# Designing a minibinder against a Kiloniella Rap1a immunity protein

How does a small protein grip a surface where exposed aromatic and aliphatic side chains lie among glycines and charged groups? Covering the greasy parts releases water, but covering a charge is costly unless it finds a partner. That was the problem posed by this largely helical site on a Rap1a immunity protein domain-containing protein from Kiloniella.

The target sequence, possibly a single domain of that protein: MFRIFIFGFLLFTSSNSFAGQQLTNKELAQLCNSEDRWYGGLCNGYITGTVESLLEMREQGLIAEAFCFPANTQRGQYIDLIRQSFANKAETQSAFENIVLTLREKYPCE

The starting binder, a helical design of 83 residues: QNFKKYFIQKFLYYFFLFFLESDDDDDDDDAVEYFQSVISSSDSLSSEDLEEAFMKVIKNRMGEDSEDFKEFRRRFMKILNSV

Predicted starting complex, target first:
């Protein structure tokens, strides 16, 4: 829903951006590449919160396994993997999708 | 009942854990202790109460009228609204 009726700001655009619009790789990368610890916290919280939520939902039987960590996998390892992934992904791709697909590729289930 | 329910608590918990690990001494020791207590009691709190408690700590640390706080809040809310 991209509507720009008048640009000189006499026109309100009804952007398709409303509640439920996903966080993009660009937005997450900006948080993860910031030197500010508050934004580093948002980066870490988003990645880890996403992963831990999927693991909990899998444990509850609500979803199939999205990816399968080996024993001894540390949070820092997969956070670093996601931080490295941004260079090879479209900026407009969903950050959630990037996390799931990147982790599934690296940690496939048998 | 879905991903958002699981996400809000885990996001706030791991955000706060990361922030604590990066901070040794600060005027906000009482606020940090308060937030840890809120997380420990989170089963009895609505997500609105958790968000409010979290934002209170952040406002105190960044300054309520600062441009940094306004930008942080925008990004924080984008994350919460994206799930």
């Amino acid at each position: 829903m991209f509507r720009i009726f008048i640009f000189g700001f006499l026109l309100f655009t009804s952007s398709n951006s409303f509640a439920g619009q996903q966080l993009t790789n660009k937005e997450l990368a900006q948080l993860c590449n910031s030197e500010d610890r508050w934004y580093g916290g948002l980066c870490n919280g988003y990645i880890t919160g996403t992963v831990e939520s999927l693991l909990e939902m899998r444990e509850q039987g609500l979803i199939a396994e999205a990816f399968c960590f080996p024993a001894n996998t540390q949070r820092g390892q997969y956070i670093d993997l996601i931080r490295q992934s941004f260079a090879n992904k479209a900026e407009t791709q969903s950050a959630f999708e990037n996390i799931v697909l990147t982790l599934r590729e690296k940690y496939p289930c048998e | 009942q879905n991903f958002k329910k699981y996400f809000i608590q885990k996001f706030l918990y791991y955000f706060f854990l990361f922030f604590l690990e990066s901070d040794d001494d600060d005027d906000d020791d009482d606020a940090v202790e308060y937030f840890q207590s809120v997380i420990s009691s989170s089963d009895s709190l609505s997500s609105e109460d958790l968000e409010e408690a979290f934002m209170k700590v952040i406002k105190n640390r960044m300054g309520e009228d600062s441009e940094d706080f306004k930008e942080f809040r925008r990004r924080f809310m984008k994350i919460l609204n994206s799930v």

All structures and binding outcomes here were computed predictions, not laboratory measurements. In each round, a script made one or more mutations in the parent sequence, meaning the best design up to that point, and the variant was compared with that parent.

1. The first round put phenylalanine in place of Lys10, which lay in the binder's first helix against target Glu52, Ser53 and Glu56. The variant was level with the parent sequence by the score and was not kept. The ring met the same neighbours, suggesting that a positive charge was not essential there.

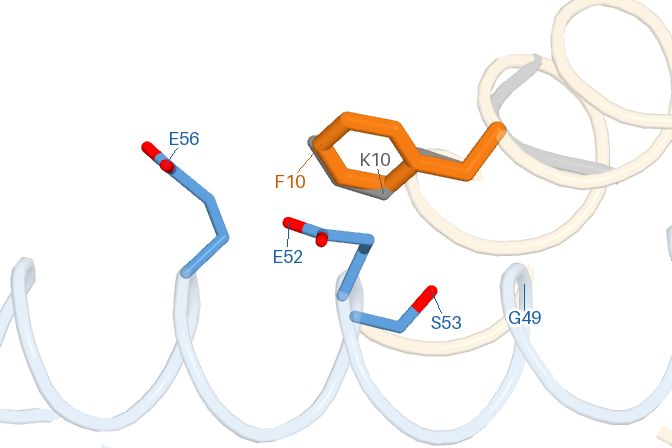
Phenylalanine in place of Lys10 beside target Glu52, Ser53 and Glu56, with the old side chain gray, the new one orange and target residues blue. The close-ups each come from a single predicted structure, whose polar contacts are dashed; the description keeps to bonds found in a majority of the models.

2. Next came serine in place of Asn81, a fourth-helix residue that only grazed target Ala19, Gly20 and Gln21. The modelled interaction was essentially unchanged, and asparagine stayed. Serine just brushed Gln21, so the position was probably too peripheral to matter much.

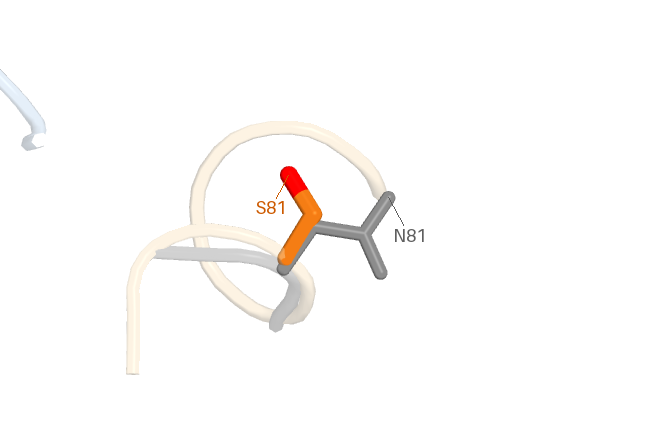
Serine in place of Asn81, with no target residue near enough to draw.

3. Methionine was tried in place of Ile58, which rested on target Trp38 from the third helix. The score did not favor either version, so the parent sequence stood. Methionine also reached Trp38, while binder Lys10 traded target Ser53 and Glu56 for Gly49. Either hydrophobic side chain seemed adequate against the indole ring.

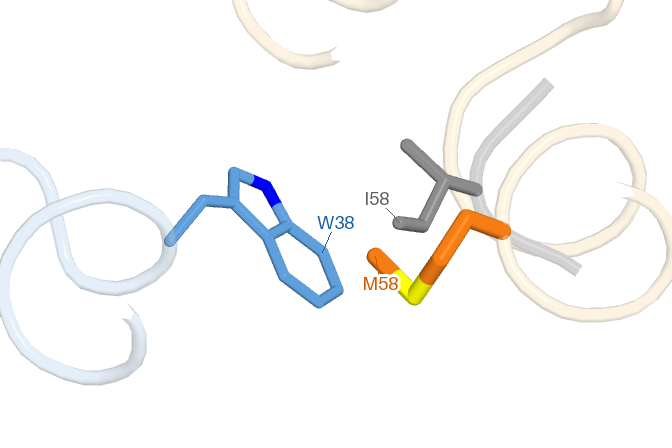
Methionine in place of Ile58, beside target Trp38.

4. This round combined methionine in place of Phe7, alanine in place of Tyr14, tryptophan in place of Phe15 and leucine in place of Phe19. On the target, Phe7 had covered Tyr46, Gly49 and Thr50; Tyr14 had met Thr48, Glu52 and Arg75; Phe15 had touched Trp38, Gly41 and Leu42; and Phe19 had lain against Arg37 and Trp38. The modelled interaction got much weaker. Met7 touched only Ser53, Ala14 only Thr48 and Leu19 only Trp38, while Trp15 lost Trp38. The original row of rings probably fitted the target helix better, though no single mutation could be blamed.

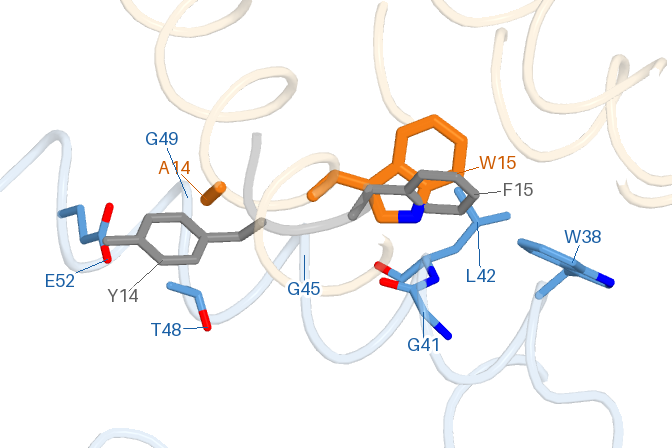
Tryptophan in place of Phe15 and alanine in place of Tyr14, with target Trp38, Gly41, Leu42, Thr48 and Glu52.

5. The binder received glycine in place of Ser22, serine in place of Asp23, methionine in place of Phe72 and arginine in place of Lys78. Ser22 had grazed target Arg37, with which Asp23 formed a salt bridge. Phe72 had covered target Trp38, Tyr39 and Leu42, and Lys78 had touched target Leu23 and paired with Glu27. By the score this was a tie, and nothing was carried forward. Gly22 made no steady contact, Ser23 hydrogen-bonded to Arg37, Met72 kept the ring's neighbours, and Arg78 added hydrogen bonds to the target backbone at Gln21 and Gln22. Gains and losses may have cancelled.

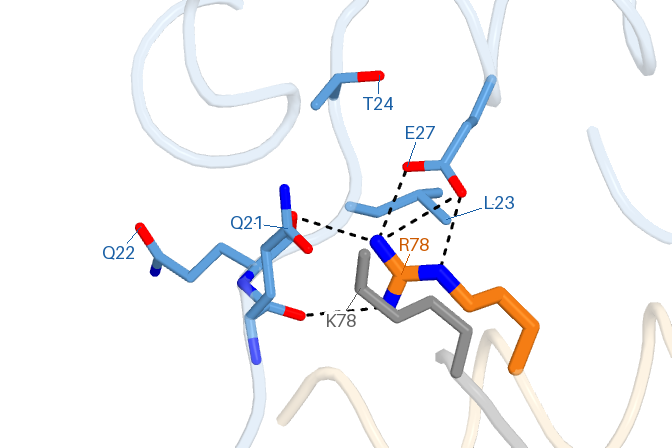
Arginine in place of Lys78, with target Gln21, Gln22, Leu23 and Glu27.

6. Phenylalanine went in place of Tyr6, lysine in place of Phe18, serine in place of Asp23 and lysine in place of Arg73. Tyr6 had touched target Ser53, Glu56, Met57 and Leu62, and Phe18 target Gly40, Gly41 and Asn44. Asp23 had its salt bridge, and Arg73 had no steady partner. The modelled interaction held about steady, leaving the parent sequence unchanged. Phe6 traded Leu62 for target Gln60, Lys18 still reached Gly41 and Asn44, and Ser23 hardly met target Arg37. Apparently neither the salt bridge nor the ring at position 18 was indispensable.

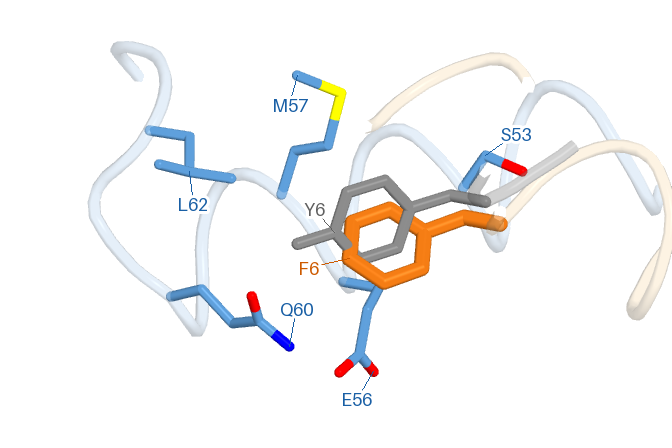
Phenylalanine in place of Tyr6, with target Ser53, Glu56, Met57, Gln60 and Leu62.

7. Arginine in place of Glu71 reversed a binder charge that only skimmed target Tyr39. The variant was comparable by the score and was set aside. Arginine skimmed the same residue, so both charges probably remained mostly in water.

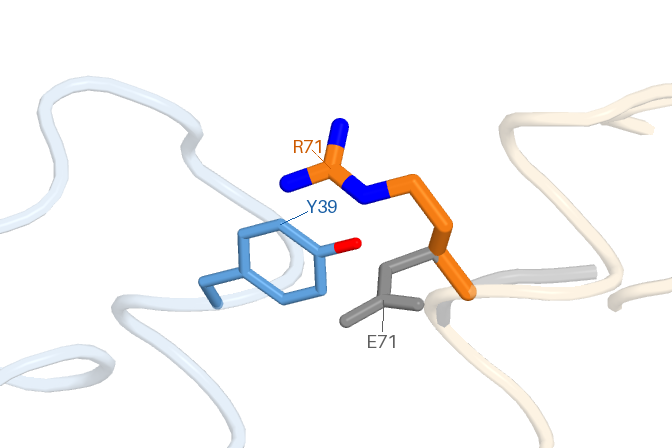
Arginine in place of Glu71, near target Tyr39.

8. Arginine was then tried in place of Phe15, whose ring sat against target Trp38, Gly41 and Leu42. This variant was far inferior by the score. Arginine retained only Gly41, and binder Lys10 and Tyr14 lost contacts too. Because the mutation came alone, it singled out position 15, where a charged group was likely a poor cover for a hydrophobic patch.

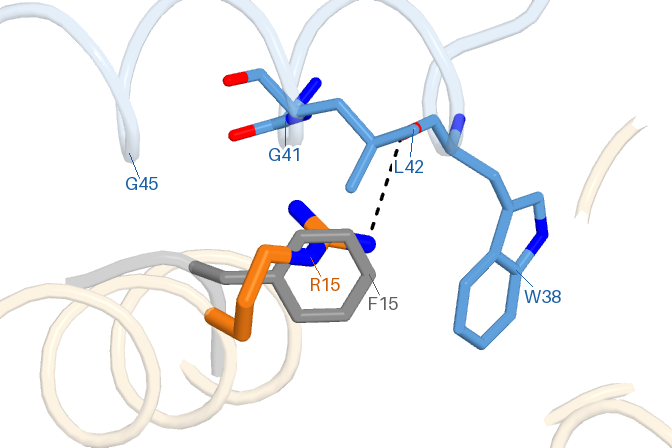
Arginine in place of Phe15, with target Trp38, Gly41, Leu42 and Gly45.

9. This round brought arginine in place of Tyr6, leucine in place of Phe18, phenylalanine in place of Ile79 and glutamine in place of Ser82. On the target, Tyr6 had lain by Ser53 and Met57, Phe18 by Gly41 and Asn44, Ile79 against Leu23, Leu42 and Tyr46, and Ser82 against Gln22 and Leu23. The modelled interaction became far weaker. The binder could no longer be placed reliably, so there were no new contacts to interpret. Crowding along the fourth helix was one possible cause among several.

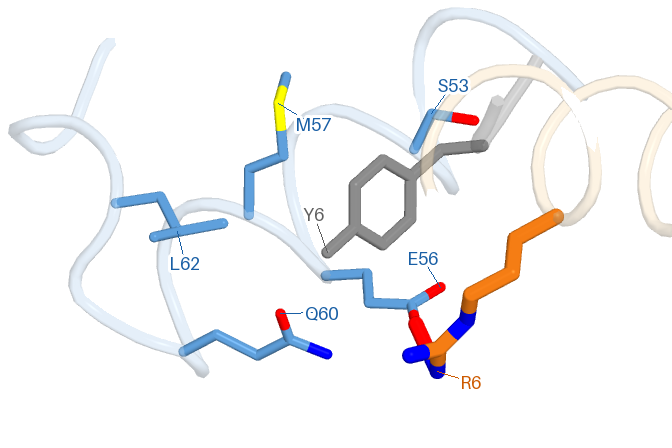
Arginine in place of Tyr6, with target Ser53, Glu56, Met57, Gln60 and Leu62.

10. Tyrosine went in place of Asp23, the binder loop residue paired with target Arg37. The score showed no real difference, and aspartate remained. Tyrosine made only glancing contact with Arg37, again suggesting that this salt bridge contributed little.

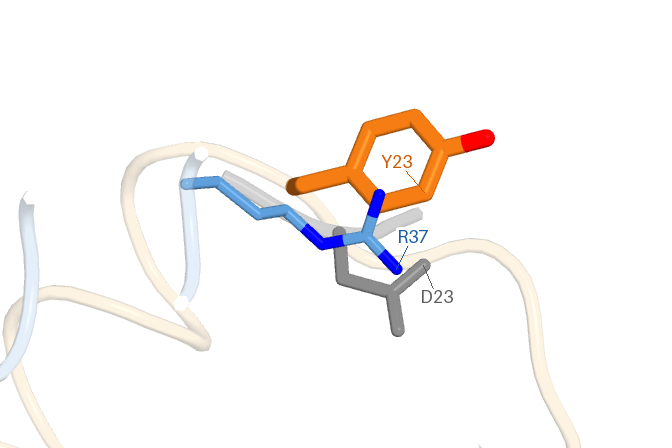
Tyrosine in place of Asp23, near target Arg37.

11. Leucine was put in place of Phe76, which leaned on target Leu42 from the fourth helix. The modelled interaction got neither stronger nor weaker, and the mutation was dropped. Leucine scarcely reached Leu42, implying that close contact from this position was dispensable.

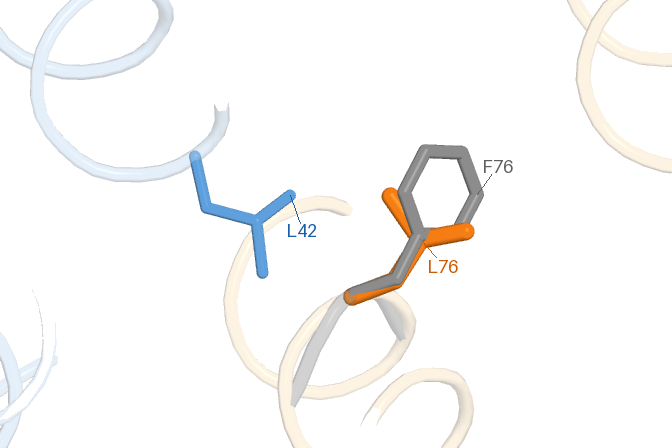
Leucine in place of Phe76, near target Leu42.

12. The next variant had aspartate in place of Phe18, methionine in place of Ile58, valine in place of Arg61 and arginine in place of Lys78. Phe18 had covered target Gly40, Gly41 and Asn44. Ile58 and Arg61 had touched target Trp38, with Arg61 near the like charge of target Arg37, and Lys78 had paired with target Glu27. The variant was superior by the score and became the parent sequence. Asp18 hydrogen-bonded to Asn44 and formed a salt bridge with target Arg75. Met58 and Val61 both met Trp38, and Arg78 again added bonds to the backbone of target Gln21 and Gln22. Since Met58 and Arg78 had appeared earlier without benefit, the new salt bridge and the relief of repulsion were the likelier causes, although neither was isolated.

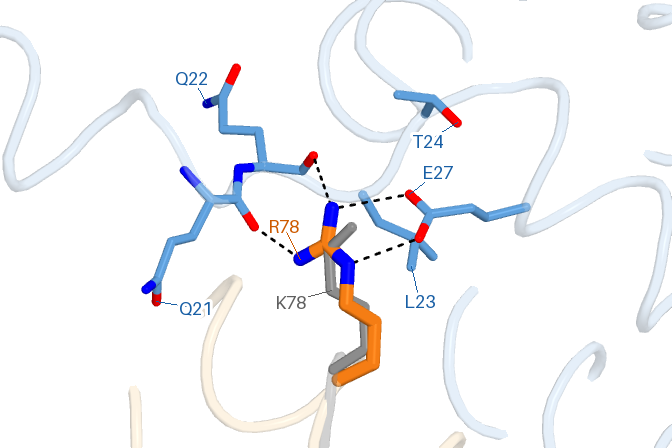
Arginine in place of Lys78, with target Gln21, Gln22, Leu23 and Glu27.

13. Valine in place of Ile79 shortened a binder side chain that now lay against target Leu23 and Tyr46. The modelled interaction got weaker. Valine kept both neighbours, though binder Arg78 lost some packing against target Glu27. With one carbon fewer, valine probably filled the same hydrophobic space less snugly.

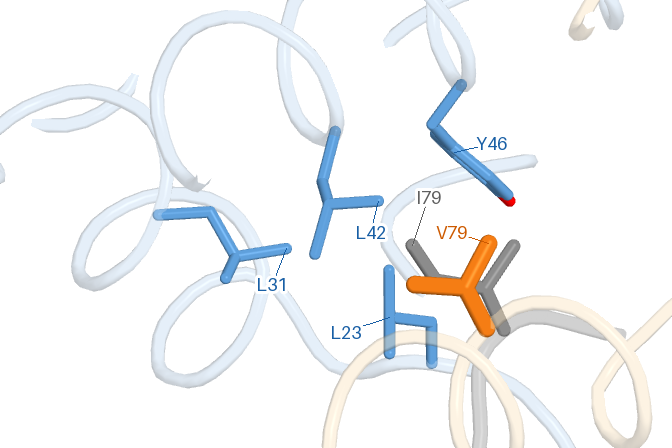
Valine in place of binder Ile79, with target Leu23, Leu31, Leu42 and Tyr46.

14. Glutamine went in place of Phe11, leucine in place of Tyr14, tyrosine in place of Phe19 and glutamine in place of Phe72. On the target, Phe11 had covered Leu42, Gly45 and Tyr46; Tyr14 had met Thr48, Glu52 and Arg75; and Phe19 and Phe72 had both bordered Trp38. By the score, the result was greatly inferior. No dependable arrangement of the complex emerged. Polar amides on hydrophobic surface were a plausible cause, but the mutations' effects could not be separated.

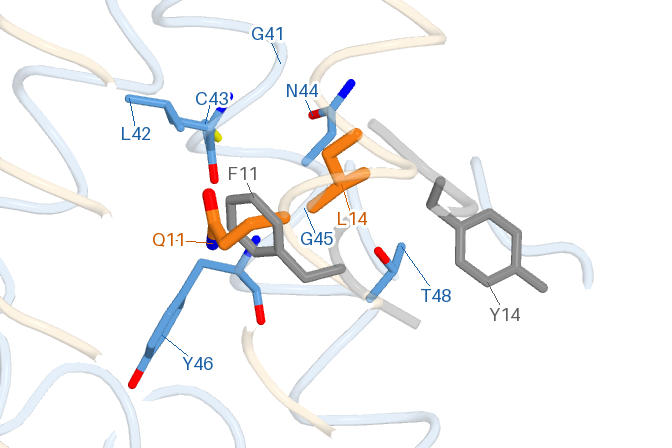
Glutamine in place of Phe11 and leucine in place of Tyr14, overlaid on the parent's pose with target Leu42, Gly45, Tyr46 and Thr48.

15. Glutamine was tried in place of Ser41, a second-helix residue with no steady target contact. The modelled interaction got stronger, and the mutation entered the parent sequence. Gln41 made no steady contact either, although binder Asp24 gained a salt bridge with target Arg37. Any effect was presumably indirect, since contacts at the mutated position did not explain it.

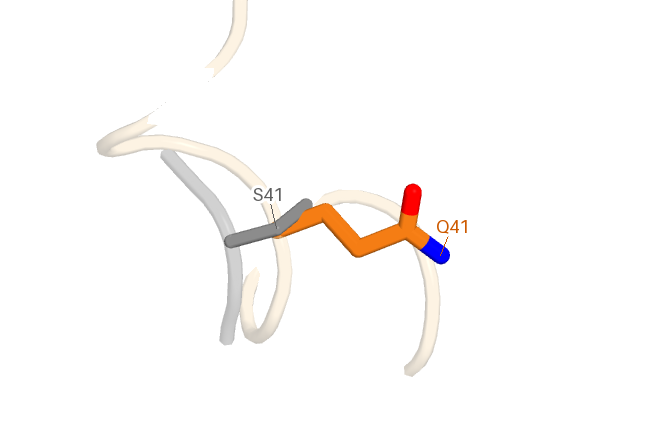
Glutamine in place of Ser41, with no target residue near enough to draw.

16. This round introduced lysine in place of Tyr14, serine in place of Phe15, arginine in place of Asp24 and leucine in place of Met62. Tyr14 had touched target Thr48, Glu52 and Arg75, Phe15 and Met62 had both met target Trp38, and Asp24 had paired with target Arg37. A much weaker modelled interaction followed. Lys14 sat near the like charge of target Arg75, Ser15 hardly reached the surface, and Arg24 lost the salt bridge, while binder Leu62 kept Trp38. Losing Phe15 probably mattered, as in round 8, and repulsion may have added to the cost.

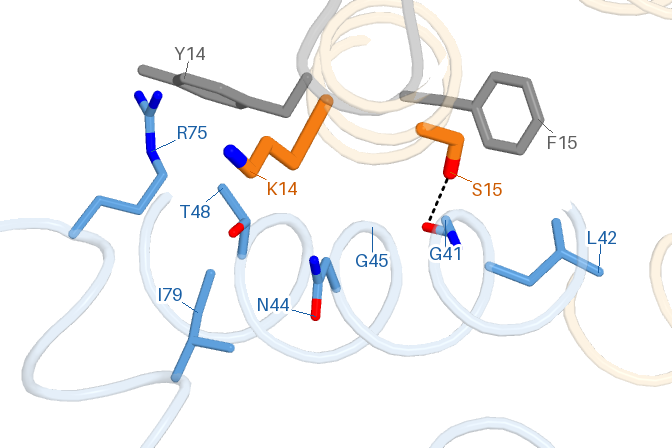
Lysine in place of Tyr14 and serine in place of Phe15, with target Gly41, Leu42, Gly45, Thr48 and Arg75.

17. The binder took phenylalanine in place of Tyr6, threonine in place of Phe19, methionine in place of Leu20 and glycine in place of Ala53. Tyr6 had touched target Glu52, Ser53 and Glu56, and Phe19 target Arg37 and Trp38, while the other two had no steady contact. The combination proved superior by the score, and all its mutations were kept. Phe6 held the same neighbours, Thr19 retained Trp38, Met20 newly reached Trp38, and Gly53 stayed off the interface. Methionine's added cover of the indole may have helped, but no mutation could be credited alone.

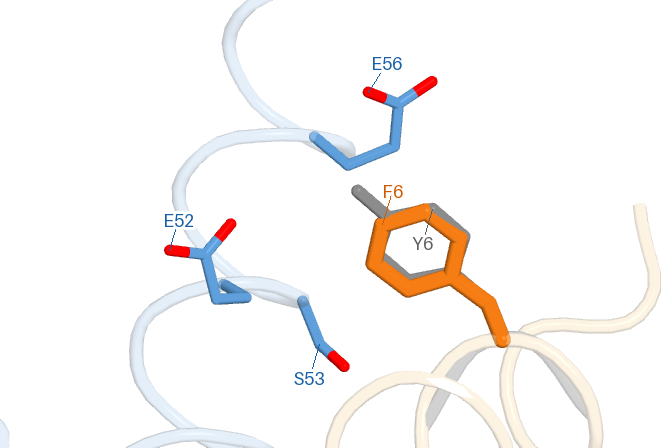
Phenylalanine in place of Tyr6, with target Glu52, Ser53 and Glu56.

18. Lysine in place of Asp43 reversed a second-helix charge that had no steady partner on the target. The variant came out inferior by the score. Lysine found no partner either, while binder Phe3 traded target Glu56 and Leu62 for Ser53, and binder Phe7 and Ile79 gained contacts. These distant shifts offered no clear explanation.

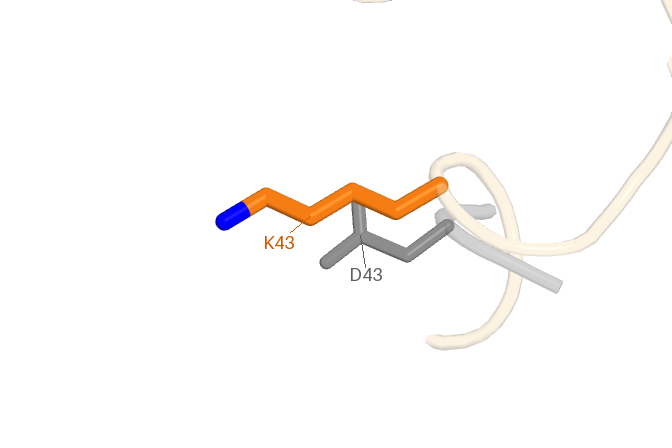
Lysine in place of Asp43, with no target residue near enough to draw.

19. Tryptophan went in place of Phe7, proline in place of Phe11, lysine in place of Asp18 and serine in place of Met20. Both rings had bordered target Tyr46, Asp18 had bonded to target Asn44 and Arg75, and Met20 had touched target Trp38. The modelled interaction got far weaker. The binder's position became too uncertain to assign contacts. Proline may have disrupted the first helix, and lysine may have repelled target Arg75, but neither was tested separately.

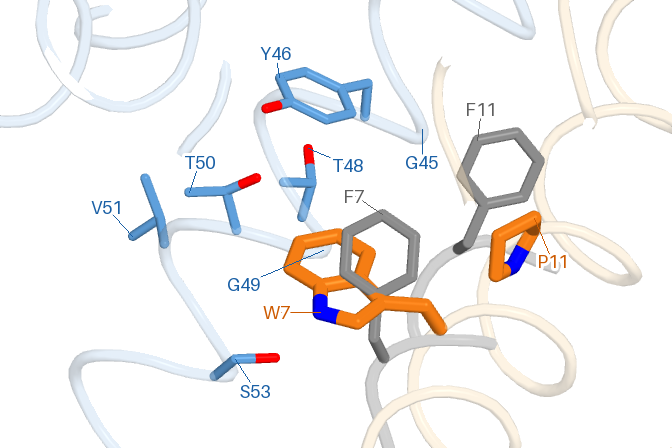
Tryptophan in place of Phe7 and proline in place of Phe11, overlaid on the parent's pose with target Gly45, Tyr46, Gly49 and Thr50.

The best design overall came from round 17 and carried the mutations of rounds 12, 15 and 17: Phe6, Asp18, Thr19, Met20, Gln41, Gly53, Met58, Val61 and Arg78. It was far superior to the start by the score, and its interface was predicted with confidence.

Its sequence: QNFKKFFIQKFLYYFFLDTMESDDDDDDDDAVEYFQSVISQSDSLSSEDLEEGFMKVMKNVMGEDSEDFKEFRRRFMRILNSV

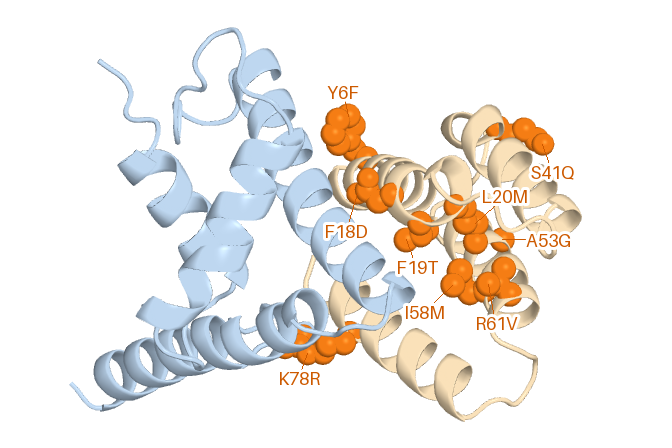
The whole final complex, with the target pale blue, the binder pale orange and side chains that differ from the start as orange spheres.

What did this target want from a binder? The predictions favored a row of aromatic rings on an intact first helix, with Phe7, Phe11, Tyr14 and Phe15 lying along a target helix whose Gly41, Gly45 and Gly49 probably left room for them. The evidence was most direct for Phe15. The favored design also surrounded target Trp38 with uncharged, mostly hydrophobic side chains at binder positions 19, 20, 58, 61, 62 and 72, and set isoleucine at position 79 against target Leu23 and Tyr46.

At the edges, the predictions favored a design with matched charges, binder Asp18 facing target Asn44 and Arg75 and binder Arg78 facing target Glu27 and nearby backbone. Binder positions 10, 23, 71, 76 and 81 tolerated the replacements tried, whereas 41 and 43 influenced the outcome without steady target contact. The predictions argued against a charged or small polar residue at position 15, a shorter side chain at 79 and lysine at 43. Less directly, they argued against replacing several of the central rings together, putting proline in the first helix, or setting positive charges beside target Arg37 and Arg75.